The target is the ethyl tert-butyl ether degradation protein EthD from Halomonas.

Target sequence: MIEVLVLYANRDGMRFDDDYFLKKHVELAKRLLRPYGLNYMRITRGSDRMSPYHAVAHLGIDSLDSFKAAIDTIGSTLFEDIPRFTDVEPLIQVSQVVWEQRLS

Starting nanobody, numbered sequentially along the chain: DVQLVESGGGLVQAGGSLRLSCAASGFTISKYGMYWGRQAPGKGREWVSGIDSKDGDTAYASSVKGRFTISRDNAKNTLYLQMNNLKPEDTALYYCARSDHDWLRFTLYWGQGTQVTVSS

Structure prediction before any mutation:
Amino acid sequence: MIEVLVLYANRDGMRFDDDYFLKKHVELAKRLLRPYGLNYMRITRGSDRMSPYHAVAHLGIDSLDSFKAAIDTIGSTLFEDIPRFTDVEPLIQVSQVVWEQRLS
Amino acid sequence: DVQLVESGGGLVQAGGSLRLSCAASGFTISKYGMYWGRQAPGKGREWVSGIDSKDGDTAYASSVKGRFTISRDNAKNTLYLQMNNLKPEDTALYYCARSDHDWLRFTLYWGQGTQVTVSS
């Protein structure tokens, strides 16, 4: 299991259309990534204007190979949608999940 | 080097038309997603229109749909924005942009813009 973080830095004067992001871009990403082993998706928003990131997307995907196949096939569609909601160039980190537990 | 140079802006009366051009160098425009954006004084940037890299499909912001048309001329490596029925609210600096990605590195390239002023 890998987790992909997509980080949109908080920057004075930036454009970020939160409504398009949540209603259109996240739904697009969910639909396109499901066939490539998307297990979970979480979107977090920075708690105030001092936060380093305006928004962070957290994507749980079966494997690095599945994610590479996704980027090769539908990556252009996802990346070309970004200008519709922001002028921020996201930082993307791919990491291995080494521990996880759901607590009740 | 990737360069984008916009032209065709100017002063026009409401109801008029203008055609903006974006001359691209350093890359082939038909291979990339291309966009027009605008920024009015004292306001944030707004996405106006785009043409995708795969099928050349076009999309428009709701505020300009039916009035603006994005197109490209691959032989001239030039992107166009035909603006009809212009309104004072369309007054802005208009810029073209290209998106790119290399694996996970997303990059935006943009021009300096061309001013459009619509008088009533």

All structures and outcomes described here are computed predictions, and none has been measured experimentally.

The variant H101F/F106Y, in the binder's CDR3, is predicted to be neutral relative to the starting sequence. F101 keeps the histidine's contacts with target S76 and F79 and adds G75, while Y106 retains target F79, I82, E89 and P90 but loses P83. These aromatic exchanges appear tolerated as a pair, but are not retained.

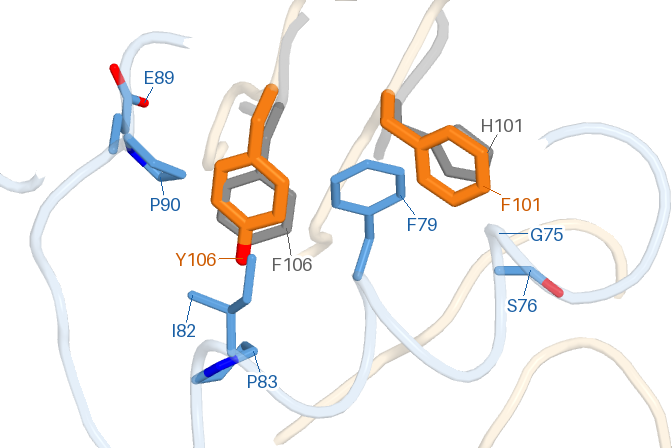
H101F/F106Y beside target G75, S76, F79, I82, P83, E89 and P90, with old side chains in gray, new ones in orange and target residues in blue. The close-ups each come from a single predicted structure, whose polar contacts are dashed; a bond that most other predictions lack is treated as absent in the text.

D102T, also in CDR3, is predicted to bind worse than the parent sequence. Neither side chain has a stable contact with the target, and although binder L104 shifts from target I71 to V94, the contacts offer no clear explanation.

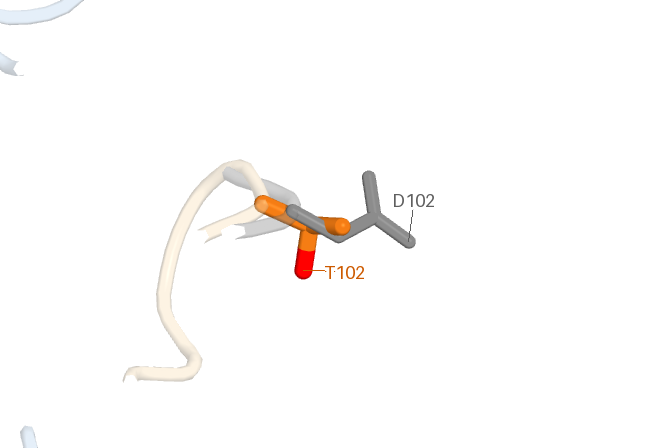
D102T, with no target residue near enough to be shown.

With G33R in CDR1, the modelled interface deteriorates sharply. The glycine lies just within reach of target E80, whereas the arginine variant cannot be placed reliably. Arginine could in principle pair with the glutamate, so the result suggests a lack of room for a large side chain.

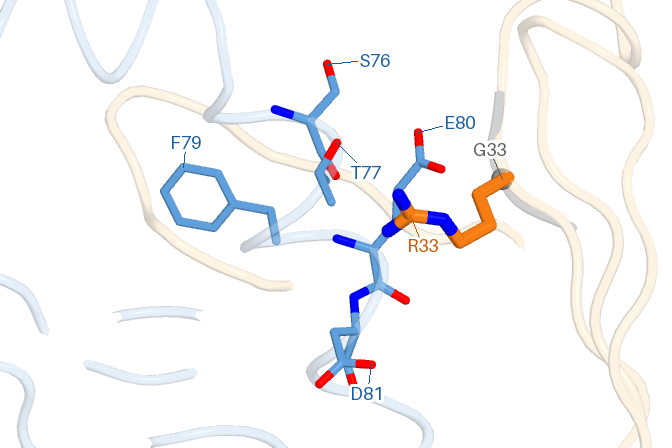
G33R superimposed on the parent pose, with target S76, T77, F79, E80 and D81.

The CDR3 variant D102T/W103Y is predicted to bind better and becomes the parent sequence. Y103 preserves the tryptophan's packing against the target's helical residues F67, K68 and I71 and extends it to L64 and the strand residue V94, while T102 grazes target I71 and F79. Nearby, binder L104 exchanges target F67 and I71 for V94, and binder H101 gains target G75. Tyrosine may fit this largely hydrophobic patch better, but W103Y is not tested alone, and the threonine, unfavorable by itself, may contribute in its new setting.

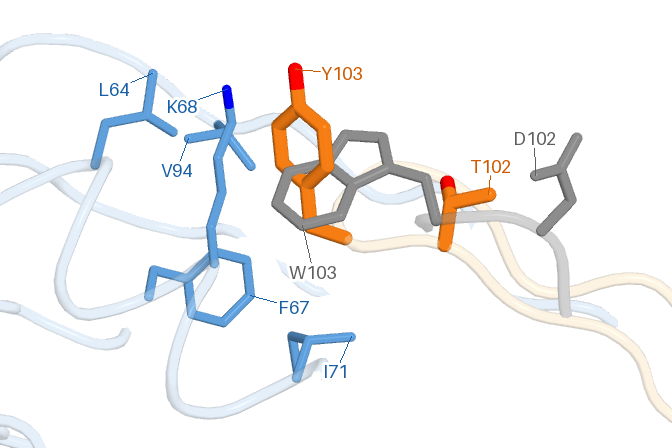
D102T/W103Y with target L64, F67, K68, I71 and V94.

Y103H scores far below this new parent. The histidine holds none of the tyrosine's contacts steadily, and binder L104 returns to target F67 and I71. A smaller, more polar ring is probably ill suited to covering these nonpolar side chains.

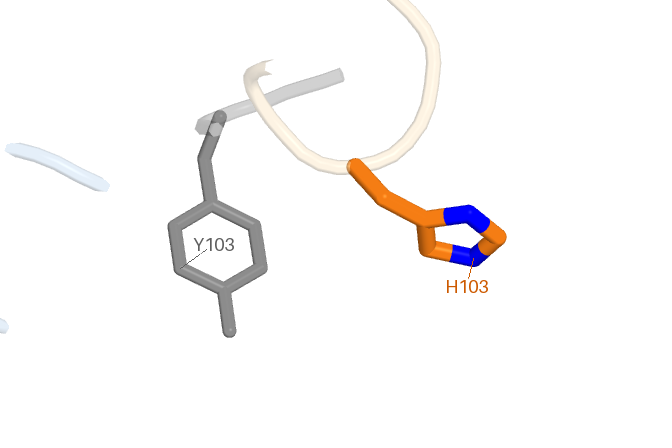
Y103H, with the parent binder superimposed on the variant's pose and no target residue near enough to be shown.

H101F on its own leaves predicted binding essentially unchanged. Phenylalanine lies against target G75, S76 and F79, as histidine does, and also reaches I71. Either ring seems adequate on this helical surface, and H101 is kept.

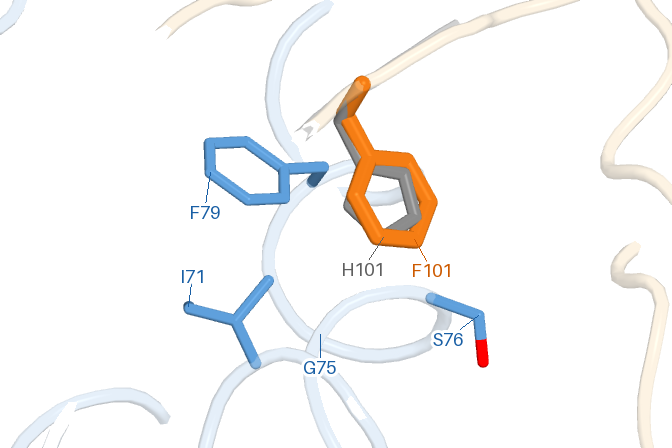
H101F with target I71, G75, S76 and F79.

The CDR1 mutation Y35K is predicted to be strongly deleterious. In the parent, the tyrosine hydrogen-bonds to the backbone of target E80 and rests on P83; with lysine, no dependable binding mode emerges. A flexible, charged chain is presumably a poor substitute for a flat ring against proline.

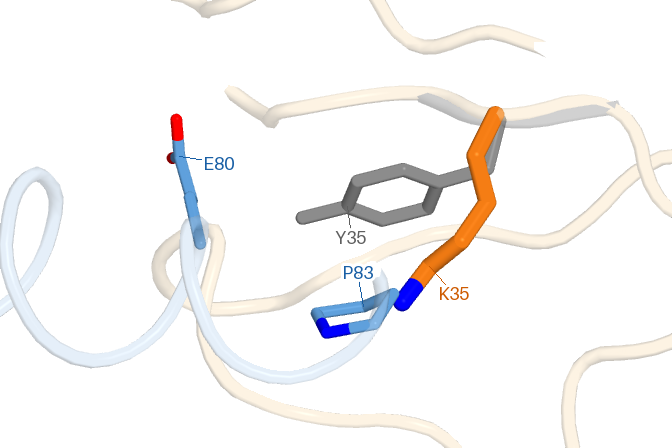
Y35K superimposed on the parent pose, with target E80 and P83.

Y103M is predicted to bind more weakly than the parent sequence. Methionine still meets target L64, F67 and K68 but gives up I71 and V94, suggesting that hydrophobicity alone does not reproduce the coverage of the tyrosine.

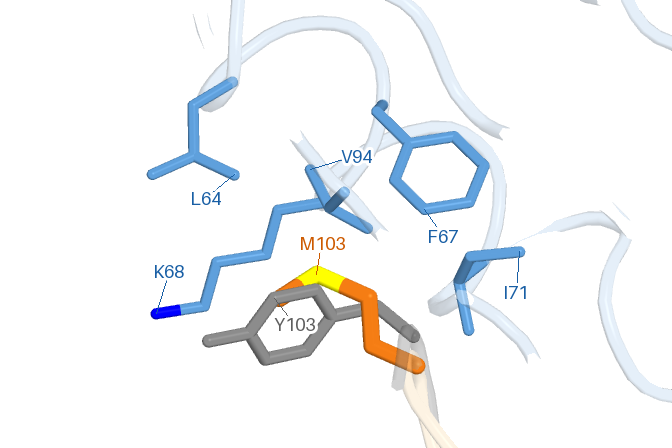
Y103M with target L64, F67, K68, I71 and V94.

Y35F/Y103L scores about level with the parent sequence and is not carried forward. F35 stays on target P83 without the hydrogen bond to E80, and L103 contacts target F67, K68 and I71 but not L64 or V94. New packing of binder L108 and W110 against target D87 may offset these losses. Taken with Y35K, the result suggests that the ring at position 35 matters more than its hydroxyl.

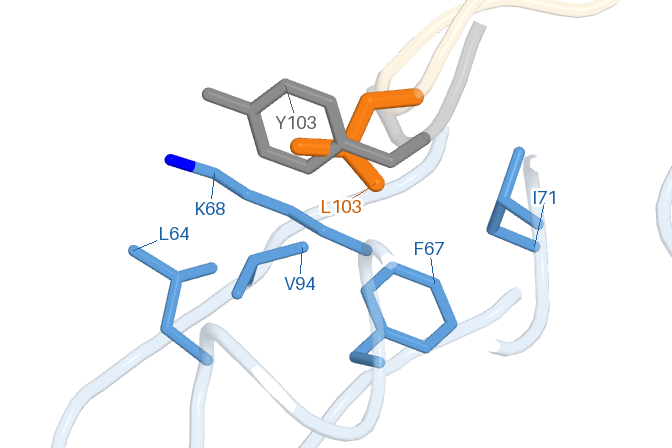
Y103L, from Y35F/Y103L, with target L64, F67, K68, I71 and V94.

In CDR2, S53H is predicted to bind much worse. The serine hydrogen-bonds to target E80 through both its backbone and its side chain, whereas histidine keeps only a side-chain bond. The bulkier ring may prevent the loop backbone from approaching the glutamate.

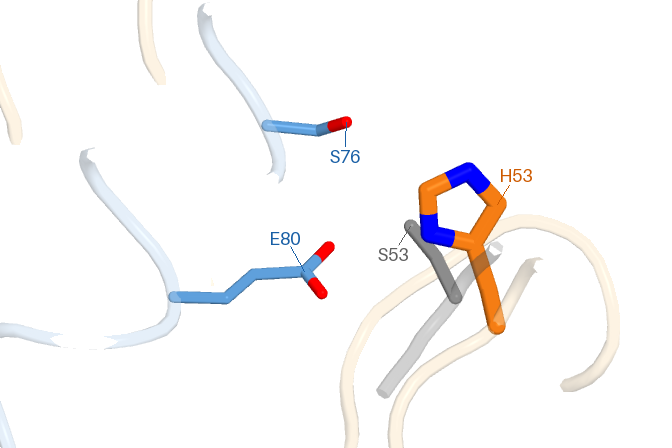
S53H with target S76 and E80.

The CDR3 pair Y103L/T107I is predicted to be deleterious. Leucine again loses target L64 and V94, while binder residue 107 only brushes target E89 as either threonine or isoleucine. The extra packing on target D87 seen with Y35F/Y103L does not appear, which may explain the difference, but neither mutation can be blamed individually.

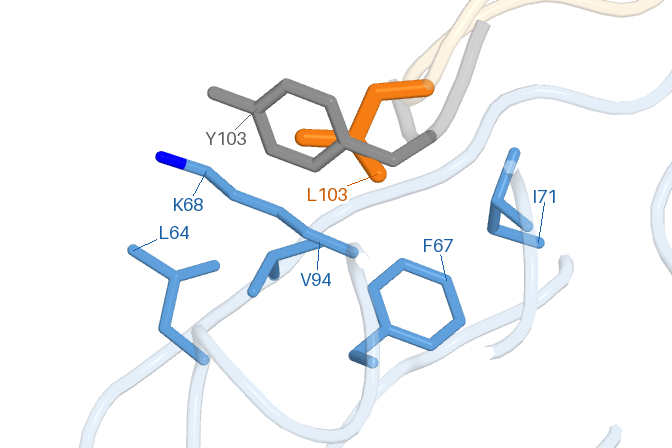
Y103L, from Y103L/T107I, with target L64, F67, K68, I71 and V94.

With Y32A in CDR1, the modelled interface improves, and the mutation joins the parent sequence. Both tyrosine and alanine make only marginal contact with target E80. Binder framework residue R45 recovers a salt bridge to target D87 that was lost with D102T/W103Y, but the contacts at position 32 itself do not account for the gain.

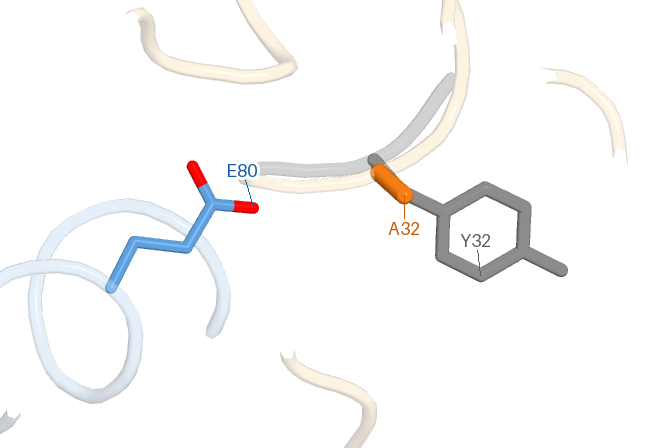
Y32A with target E80.

G33I/R105T, spanning CDR1 and CDR3, scores far below the parent sequence. Beforehand, the backbone of G33 hydrogen-bonds to target E80 and R105 lightly touches target I92; afterwards, the binder's placement is uncertain. The two effects cannot be separated, although the resemblance to G33R points to crowding at position 33.

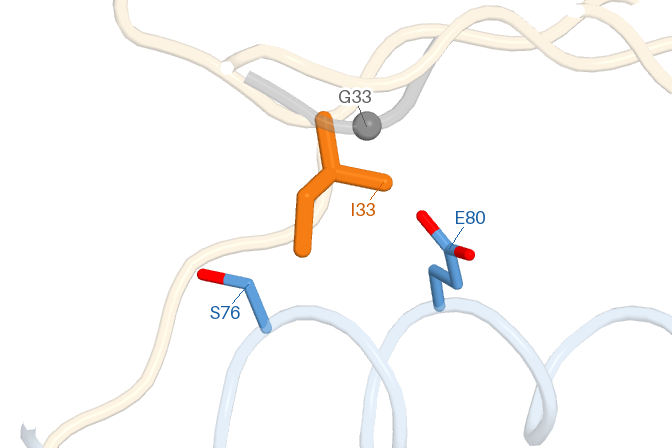
G33I, from G33I/R105T, with target S76 and E80.

The CDR2 variant D52K is predicted to bind more tightly and is adopted as the parent sequence. Where the aspartate scarcely reaches target E80, the lysine forms a salt bridge with target D81, hydrogen-bonds to the backbone of T77 and lies along E80, D81 and R84. Binder D57 also gains a salt bridge and a backbone hydrogen bond to target R84. Reversing the charge beside two acidic residues plausibly outweighs both the lysine's proximity to the positive target R84 and the loss of contacts from binder R45 to target R15 and D87.

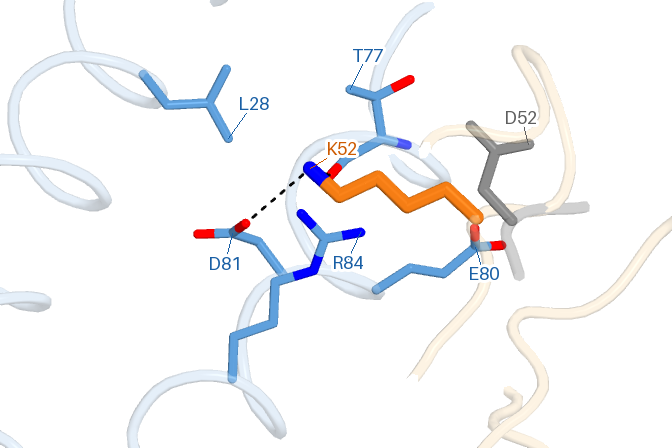
D52K with target L28, T77, E80, D81 and R84.

T102V is predicted to bind far more weakly. The threonine's glancing contacts with target I71 and F79 disappear, and the losses spread: binder Y103 leaves target L64, binder H101 leaves target G75, and binder Y35 no longer bonds to target E80. Valine is similar in size but lacks the hydroxyl, so threonine may help to set the conformation of CDR3. Any such role seems to depend on context, since D102T is unfavorable in the starting sequence.

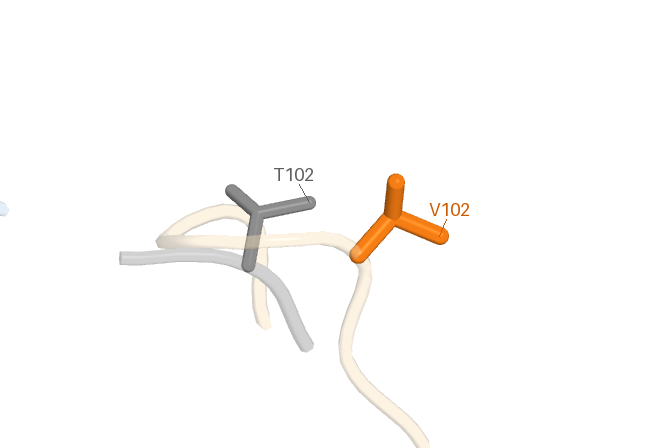
T102V, with no target residue near enough to be shown.

Y103F scores below the parent sequence. Phenylalanine remains on target F67, K68 and I71 but falls short of L64 and V94, and the bond from binder Y35 to target E80 is again lost. No hydrogen bond to the target is seen for the Y103 hydroxyl, so it may instead extend or orient the ring.

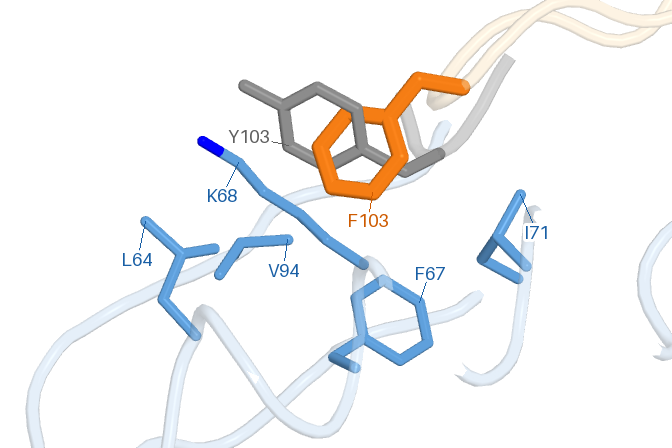
Y103F with target L64, F67, K68, I71 and V94.

The best design of the series carries Y32A/D52K/D102T/W103Y. It is predicted to bind far better than the starting nanobody, and its interface is modelled with confidence.

Final sequence: DVQLVESGGGLVQAGGSLRLSCAASGFTISKAGMYWGRQAPGKGREWVSGIKSKDGDTAYASSVKGRFTISRDNAKNTLYLQMNNLKPEDTALYYCARSDHTYLRFTLYWGQGTQVTVSS

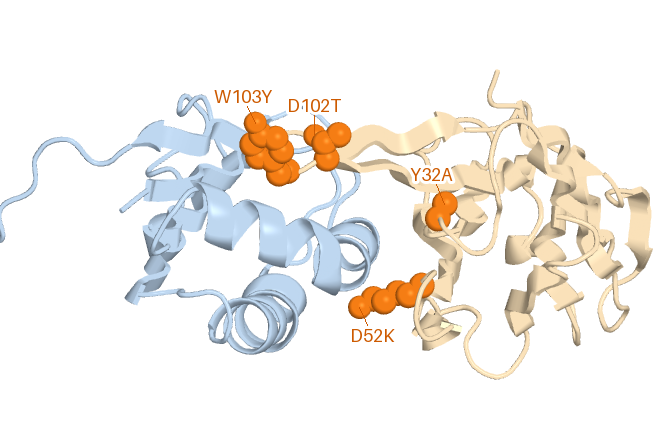
The final complex, with the target in pale blue, the binder in pale orange and the side chains of Y32A/D52K/D102T/W103Y as orange spheres.

The predictions favor a binder that meets the charged helical surface around target E80, D81 and R84 with close backbone contact and complementary charges. On the binder, this means small residues, G33 and S53, hydrogen-bonding to target E80, with K52 opposite target D81 and D57 opposite target R84. An aromatic ring at binder position 35 covers target P83, alongside binder W47 and F106, and alanine is preferred to tyrosine at position 32.

The hydrophobic patch formed by target L64, F67, I71 and V94 is best served by tyrosine at binder position 103, supported by threonine at 102, while position 101 accepts either histidine or phenylalanine. The predictions disfavor bulky side chains at binder positions 33 and 53, lysine at 35, an acidic residue at 52, valine at 102, and histidine, methionine or phenylalanine in place of Y103.